The surface this nanobody covers is a largely hydrophobic, helical patch on a LapB rubredoxin metal binding domain-containing protein from Candidatus Tectomicrobia. The target sequence may represent just one domain. All structures and effects on binding described here are computed, and none has been measured.

Target sequence: MADENLTSPSPLRCPTCGAADQTGDTCRRCRSDLRLLQRLEADRAAELRVLARALVAGQWPEALLAAQYIHTLRQDDMSFRILGVCQLLSGQIETASATYQQHRTEIPPLS

Starting nanobody: QVQLQESGGGLVQPGGSLRLSCAASGTSYNIYLMGWYRQAPGKERELVASIILDFLEYYAESVEGRFTISRDNVKNTLYLQMNSLKPEDTAMYYCRDISRDSWGQGTQVTVSS

Here is the predicted structure of the unmutated complex.
Amino acid sequence: MADENLTSPSPLRCPTCGAADQTGDTCRRCRSDLRLLQRLEADRAAELRVLARALVAGQWPEALLAAQYIHTLRQDDMSFRILGVCQLLSGQIETASATYQQHRTEIPPLS
Amino acid sequence: QVQLQESGGGLVQPGGSLRLSCAASGTSYNIYLMGWYRQAPGKERELVASIILDFLEYYAESVEGRFTISRDNVKNTLYLQMNSLKPEDTAMYYCRDISRDSWGQGTQVTVSS
Repeated sequence: MADENLTSPSPLRCPTCGAADQTGDTCRRCRSDLRLLQRLEADRAAELRVLARALVAGQWPEALLAAQYIHTLRQDDMSFRILGVCQLLSGQIETASATYQQHRTEIPPLS
Repeated sequence: QVQLQESGGGLVQPGGSLRLSCAASGTSYNIYLMGWYRQAPGKERELVASIILDFLEYYAESVEGRFTISRDNVKNTLYLQMNSLKPEDTAMYYCRDISRDSWGQGTQVTVSS
């Protein structure tokens, strides 16, 4: 497969001072080193490509492993939704239900 | 059961554009994994693009940069915007709910001068 067009990057927030919308190696406000955070986000984006390939090939167990890894790297709305879908596709109904409940608790529906 | 109906195919000159639509109806509106496939005469059906939920997009190398998949969750409609069309894009295009293995009937796209 050619380069996947995964163009929806998450905004980076400095873990030291909380300043939003970081794009460089250092925080624009407090100058903290952001290289580890950027590496983790790059790894997360690469694993999204692995996930997409597994899903279109119908390889549910491989997709689930990728979804779990993505969720481990950083939990957000996307990672909860992807994890739940992969659990459902893998036949893990009760696990998917637990993931749904945790998602609603930690990331409330839009208001 | 999910029912899928494609539209928007037709005859277009090389370099032209088309927008395919796939309307999903039935008892399920949580369609997690949707895709567009195509089949040219004498060839096997191949994946063109897919979308997971409403954001994670996957494209075949032959169409990347020219085609864009998108989804309208309110209308339960999947789209394929096809730009810079080439004669080799000529095929029957099918919408698929990959998670349920449900297919539409197809819409013909013909790229010819």

Residues are numbered sequentially along each chain, without an antibody numbering scheme. At the start, the binder's CDR1 lays Tyr32 against target Val85 and Leu88, and Leu33 against target Leu55 and Trp60. In CDR2, binder Phe55 rests on target Met78 and Ile82, while binder Asp54 forms a salt bridge with target Arg81. Every mutation is in the binder, and each mutant is compared with the baseline, the best design so far.

## Mutant 1: CDR1 and CDR2

Q: What do Y32K, L53I, F55I and Y59L do together?

A: The mutant scores below the baseline and cannot be placed reliably on the target. It gives up the rings that covered target Val85, Leu88, Met78 and Ile82, and reshapes the leucine beside target Arg81. Lost hydrophobic packing is a plausible cause, but no single mutation can be blamed.

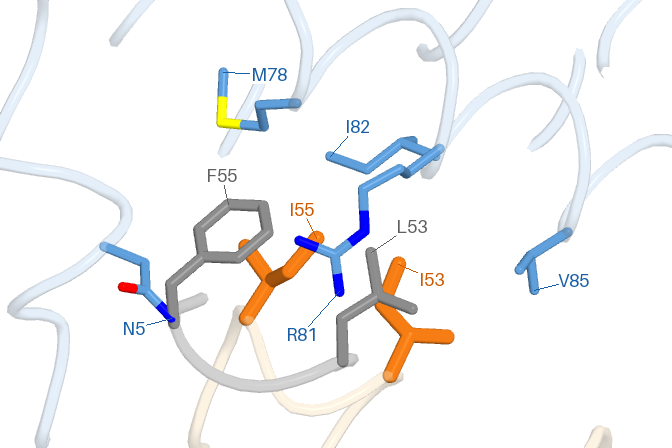
F55I and L53I near target Met78, Arg81, Ile82 and Val85, with old side chains gray, new ones orange and target residues blue. Each close-up shows one of several predicted models, with close polar atoms joined by dashes; only those that persist from model to model count as bonds in the text.

## Mutant 2: position 32

Q: How does Y32L fare alone?

A: It scores below the baseline. Binder Tyr32 lay against target Val85 and Leu88, and with leucine there is no dependable pose. Both side chains suit a nonpolar surface, so the difficulty may be one of fit with the loops as they stand.

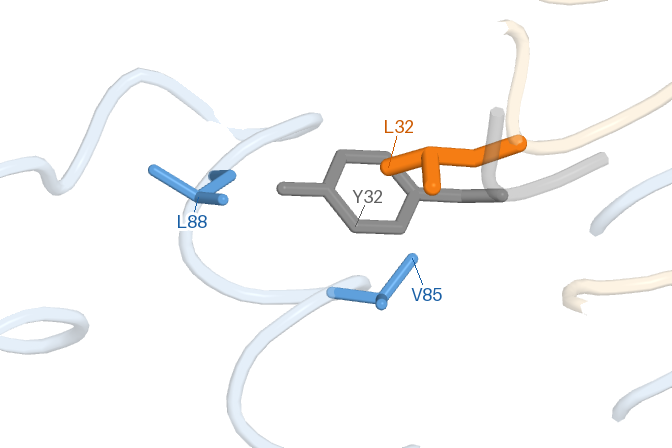
Y32L beside target Val85 and Leu88.

## Mutant 3: position 33

Q: What follows from L33M in CDR1?

A: This mutant scores far below the baseline. Binder Leu33 sat against target Leu55 and Trp60, whereas the methionine version has no trustworthy placement. Methionine is also hydrophobic but longer and more flexible, which suggests that this spot prefers leucine's compact, branched shape.

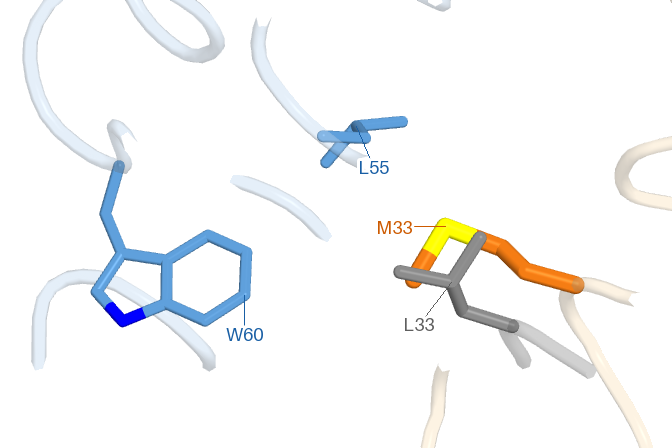
L33M beside target Leu55 and Trp60.

## Mutant 4: four aromatic positions

Q: What happens with Y32F, F55Y, Y58N and Y59H?

A: The result is about level with the baseline. In a shifted pose, binder Phe32 keeps target Val85 but loses Leu88. Binder Tyr55 stays on target Met78, leaves Ile82 and hydrogen-bonds to Asp77. Binder residues 58 and 59 make no lasting contact, and the salt bridge to target Arg81 disappears. Gains and losses may cancel, and nothing is carried forward.

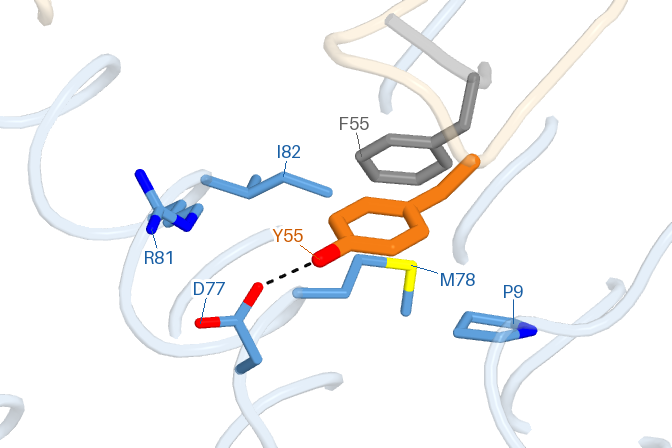
F55Y among target Asp77, Met78, Arg81 and Ile82.

## Mutant 5: position 58

Q: What is the effect of Y58D in CDR2?

A: It scores above the baseline and is carried forward. Binder Tyr58 leaned on target Ala52 and Arg53, but the aspartate has no persistent partner, so contacts do not explain the gain. A negative charge may suit the neighbourhood of target Arg49 and Arg53.

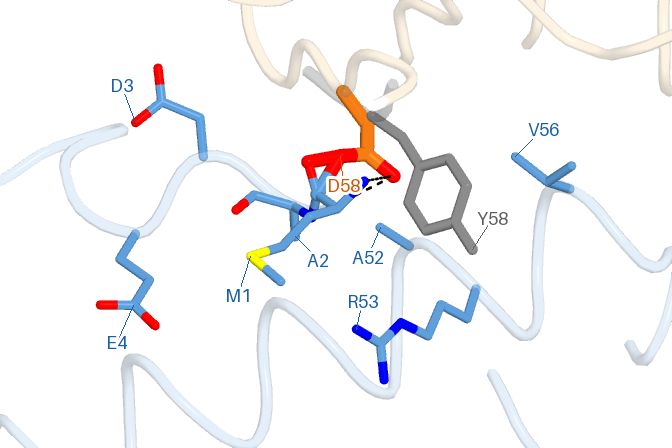
Y58D with target Ala52, Arg53, Val56 and the N-terminal residues.

## Mutant 6: charges in CDR2

Q: Where do D54S and E57K leave the design?

A: They leave it roughly tied with the baseline. Binder Ser54 cannot keep the salt bridge to target Arg81. Binder Glu57 sat near the like charge of target Asp3; Lys57 instead pairs with it and makes backbone hydrogen bonds to target Glu4 and Leu6 as the pose shifts. One attraction seems to replace another, and neither mutation is kept.

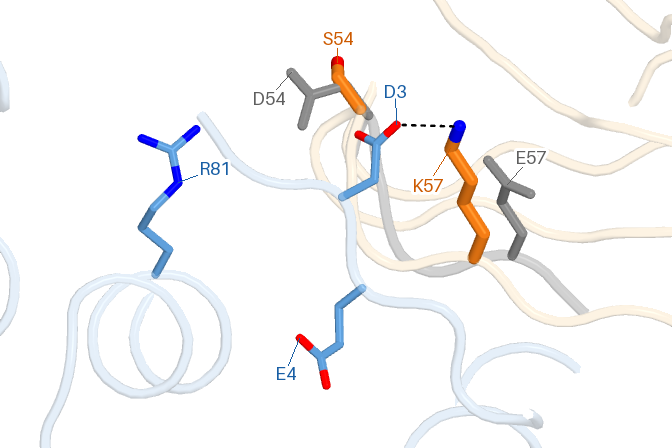
E57K and D54S with target Asp3, Glu4 and Arg81.

## Mutant 7: all three loops

Q: How do Y32V, D54Y, Y59F and S99A combine?

A: The combination scores far below the baseline, with no reliable pose. It shrinks the side chain on target Val85 and Leu88 and removes the charge facing target Arg81. Either could matter, while binder Tyr59 and Ser99 had little contact to lose.

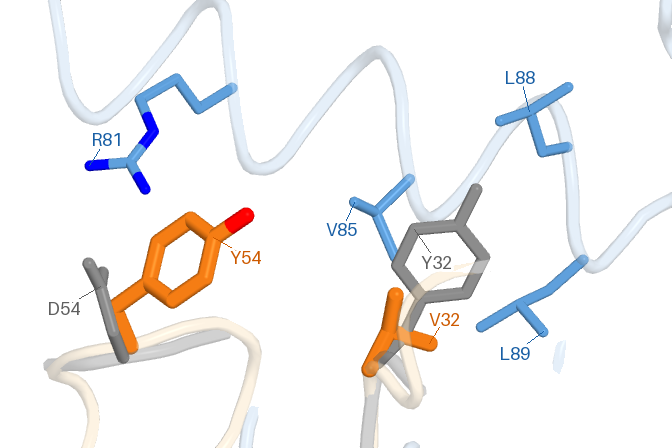
Y32V and D54Y, with the mutant laid onto the earlier design's pose, near target Arg81, Val85, Leu88 and Leu89.

## Mutant 8: CDR2 and CDR3

Q: What comes of L56Y, D58N, Y59Q and S99I?

A: Together they score far below the baseline, and the binder's placement becomes uncertain. A bulkier ring replaces binder Leu56, which touched target Leu6, and position 58 loses its charge. Isoleucine also enlarges the binder side chain near target Trp60 and Leu89. These effects cannot be separated.

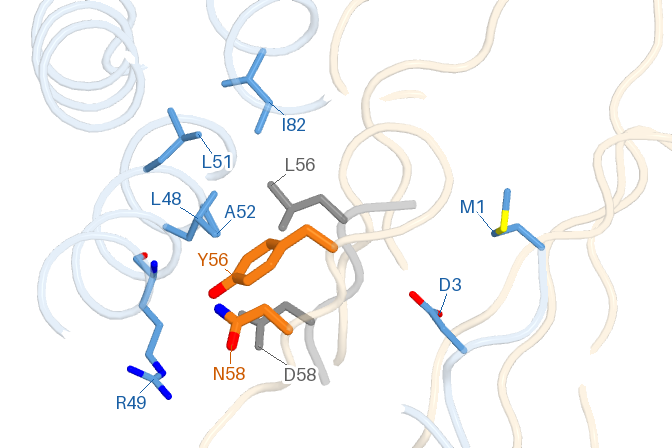
L56Y and D58N near target Leu48, Arg49, Leu51, Ala52 and Ile82.

## Mutant 9: positions 33 and 98

Q: What about L33Y with I98V?

A: The pair scores far below the baseline and yields no credible pose. Tyrosine may crowd the space between target Leu55 and Trp60, in keeping with the L33M result. However, shortening binder Ile98, which rested on target Val56, could also contribute.

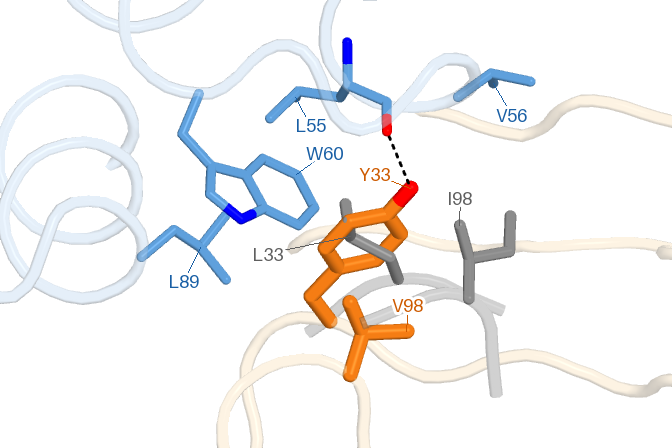
L33Y and I98V near target Leu55, Val56, Trp60 and Leu89.

## Mutant 10: changes across the loops

Q: How does the design respond to Y29S, I52L, L53G and S99K?

A: It scores above the baseline, and all four mutations are kept. The pose shifts: binder Leu52 retains target Leu55 and trades Ala52 for Val85, while Gly53 gives up target Arg81 and Val85. Binder Lys99 lies against target Trp60 and Leu89, which serine only grazed, probably helped by its long hydrocarbon stem.

Elsewhere, binder Asp58 gains target Ala52 and a salt bridge to Arg49, and binder Phe55 leaves target Met78. Binder position 29 stays out of contact. The credit belongs to the group.

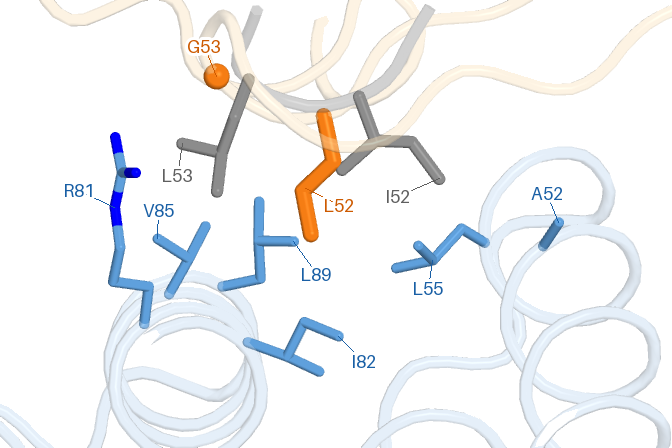
I52L and L53G among target Ala52, Leu55, Arg81, Ile82 and Val85.

## Mutant 11: two changes in CDR1

Q: What do N30P and Y32L do on this baseline?

A: This mutant scores above it, so both are adopted. Binder Leu32 covers target Val85 and Leu88 as tyrosine did, and adds Leu89. Binder Pro30 has no stable contact but may stiffen the loop. Meanwhile, binder Asp58 loses its salt bridge to target Arg49, and binder Glu57 comes near target Asp3.

Y32L alone scored below the starting design, so its value apparently depends on the proline, the intervening mutations or both.

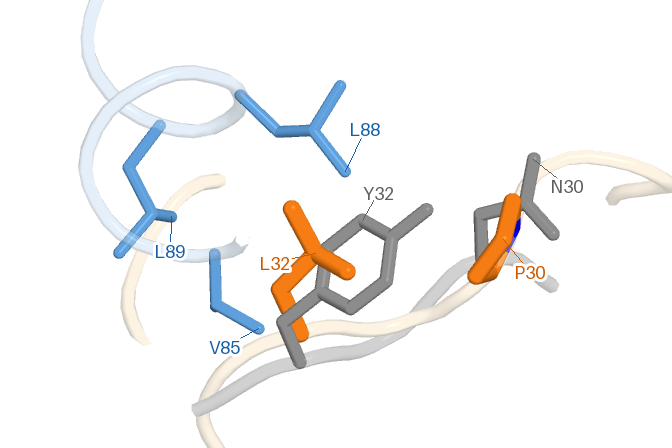
Y32L and N30P with target Val85, Leu88 and Leu89.

## Mutant 12: positions 32 and 54

Q: What is the outcome of L32W with D54V?

A: The two score below the baseline. Despite its size, binder Trp32 reaches only target Val85, and Val54 cannot pair with target Arg81. Binder Phe55 also loses target Val85. New contacts from binder Leu56 to target Leu51 and binder Asp58 to target Arg53 apparently do not compensate.

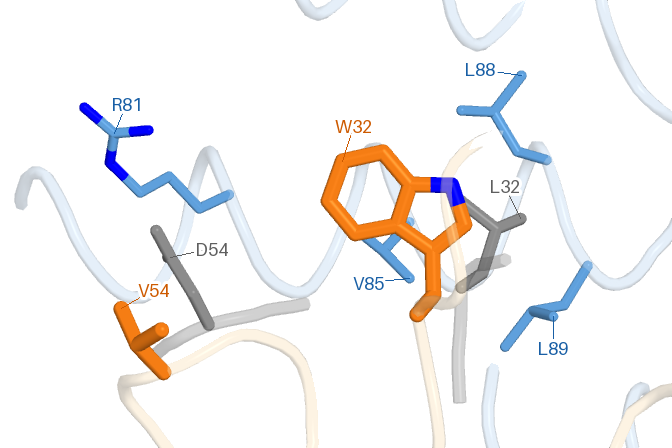
L32W and D54V near target Arg81, Val85, Leu88 and Leu89.

## Mutant 13: charge and backbone

Q: How do L32D, G53L, E57P and K99R fare?

A: They come out about even with the baseline and are not kept. Binder Asp32 leaves the hydrophobic patch, but in the shifted pose binder Ile31 takes over target Leu88 and Leu89. Binder Arg99 still touches target Leu89, though it loses Trp60 and lysine's hydrogen bond to the Leu89 backbone. Binder Leu53 just brushes target Val85, and Pro57 removes the charge near target Asp3. The tie may conceal opposing effects.

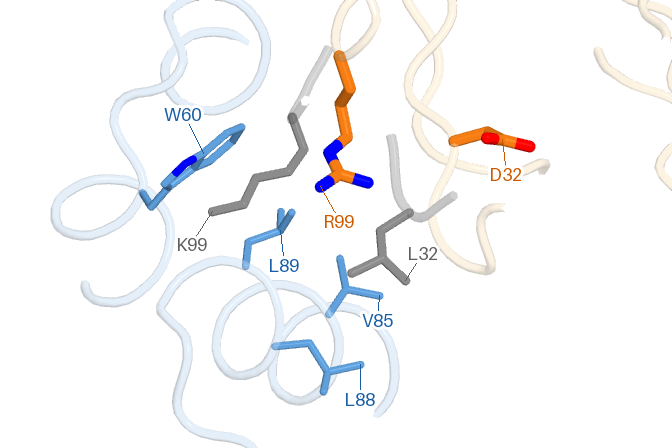
K99R and L32D near target Trp60, Val85, Leu88 and Leu89.

## Mutant 14: position 57

Q: What does E57P do by itself?

A: It scores above the baseline and is carried forward. Binder Glu57 sat close to target Asp3, whereas proline makes no lasting contact. Relief of charge repulsion is a likely reason, perhaps with some stiffening of CDR2. The earlier E57K also removed that repulsion, but its tie came alongside D54S.

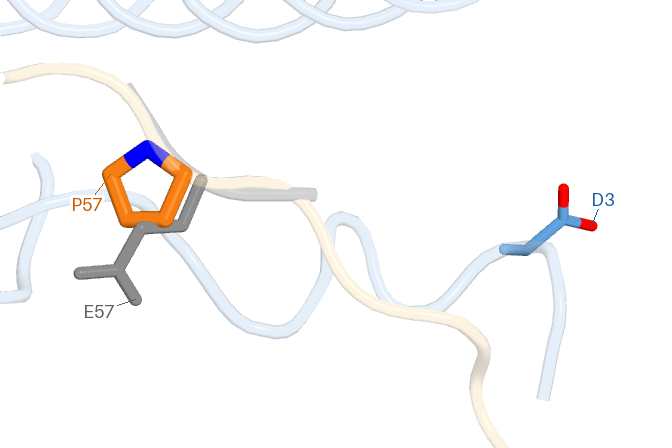
E57P near target Asp3.

## Mutant 15: position 55

Q: What happens when F55N is made in CDR2?

A: The mutant scores far below the baseline. Binder Phe55 had been nestled among target Met78, Arg81, Ile82 and Val85. With asparagine the binder adopts a different pose, in which this residue only grazes target Leu6 and Thr7. A small polar side chain apparently cannot replace the ring as an anchor.

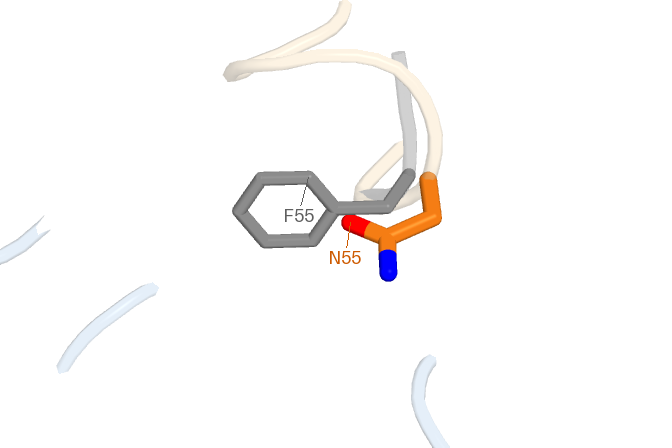
F55N, with the old binder laid onto the new pose and no target residue close enough to be drawn.

## Mutant 16: positions 52 and 54

Q: What results from L52V and D54K?

A: The pair scores far below the baseline. The shorter binder Val52 keeps target Leu55 and Val85 but misses Ile82. Binder Lys54 loses the salt bridge to target Arg81 and may be repelled by it. Binder Phe55 slips off target Val85, and a new salt bridge from binder Asp58 to target Arg53 does not rescue the design.

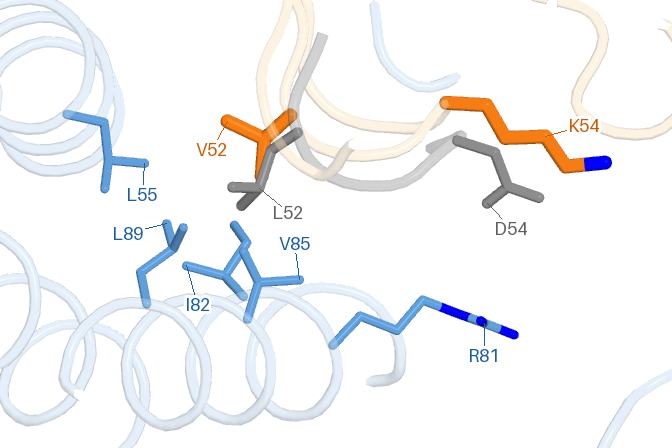
L52V and D54K among target Leu55, Arg81, Ile82 and Val85.

## Mutant 17: four loop positions

Q: How does the set S28T, L32K, G53L and P57K compare?

A: It scores below the baseline. Binder Lys32 abandons target Val85, Leu88 and Leu89, and binder Ile31 again picks up the two leucines as the pose shifts. Binder Leu52 loses target Leu55 and Ile82, and binder Phe55 loses target Val85. The binder's new Thr28, Leu53 and Lys57 add little or no contact, so thinner hydrophobic packing may be responsible.

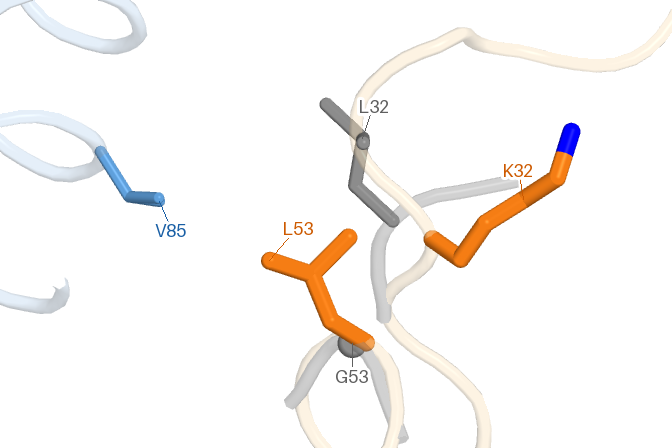
L32K and G53L near target Val85, with the old binder laid onto the new pose.

## Mutant 18: charge at position 58

Q: What does D58R do?

A: It scores below the baseline. Both the old and new side chains touch target Ala52, so the contacts offer no explanation. A positive charge may be unwelcome near target Arg49 and Arg53, which would agree with the gain from Y58D.

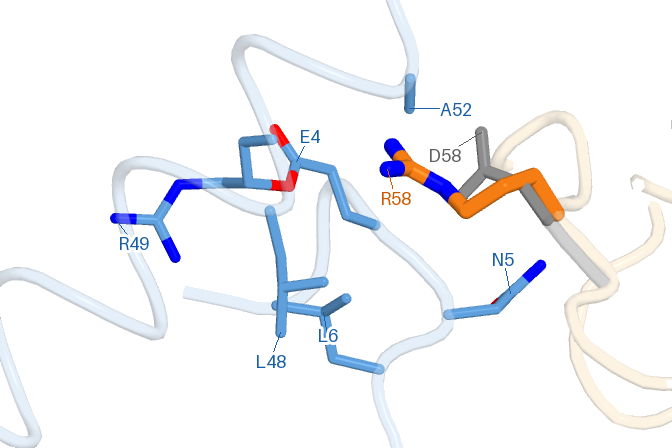
D58R with target Leu48, Arg49 and Ala52.

## What the target wants

The best design is mutant 14, which carries Y29S, N30P, Y32L, I52L, L53G, E57P, Y58D and S99K. It scores far above the starting nanobody, and its interface is predicted with confidence.

Final sequence: QVQLQESGGGLVQPGGSLRLSCAASGTSSPILLMGWYRQAPGKERELVASILGDFLPDYAESVEGRFTISRDNVKNTLYLQMNSLKPEDTAMYYCRDIKRDSWGQGTQVTVSS

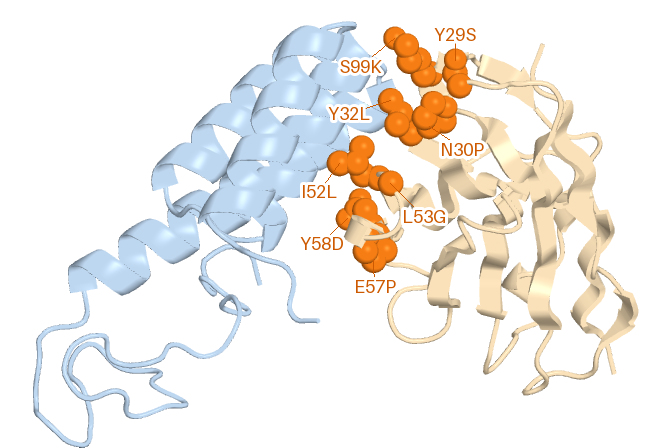
The final complex, with the target pale blue, the binder pale orange and side chains that differ from the start as orange spheres.

The predictions favor well-fitted hydrophobic side chains across the target's helices. The clearest cases are binder Phe55, on target Met78, Arg81, Ile82 and Val85, and binder Leu33, on target Leu55 and Trp60. Binder Leu52 spans target Leu55, Ile82 and Val85. Binder Leu32 covers target Val85, Leu88 and Leu89, though leucine is favored there only with the later loops. Binder Leu47 and Ile98 meet target Val56, and binder Leu56 meets target Ile82.

Around this core, the predictions favor aspartate at binder position 58, near the target's arginines, and an uncharged proline at 57, near target Asp3. The best design also keeps binder Asp54 paired with target Arg81, and binder Lys99 lying on target Trp60 and Leu89 with a hydrogen bond to the Leu89 backbone. Neither of those two positions was tested alone.

For stronger predicted binding, avoid a small polar residue at binder position 55, methionine at 33 and a positive charge at 58. Combinations that disturb the packing of binder residues 32 or 52 while removing Asp54 also fare poorly, even when they gain a salt bridge elsewhere.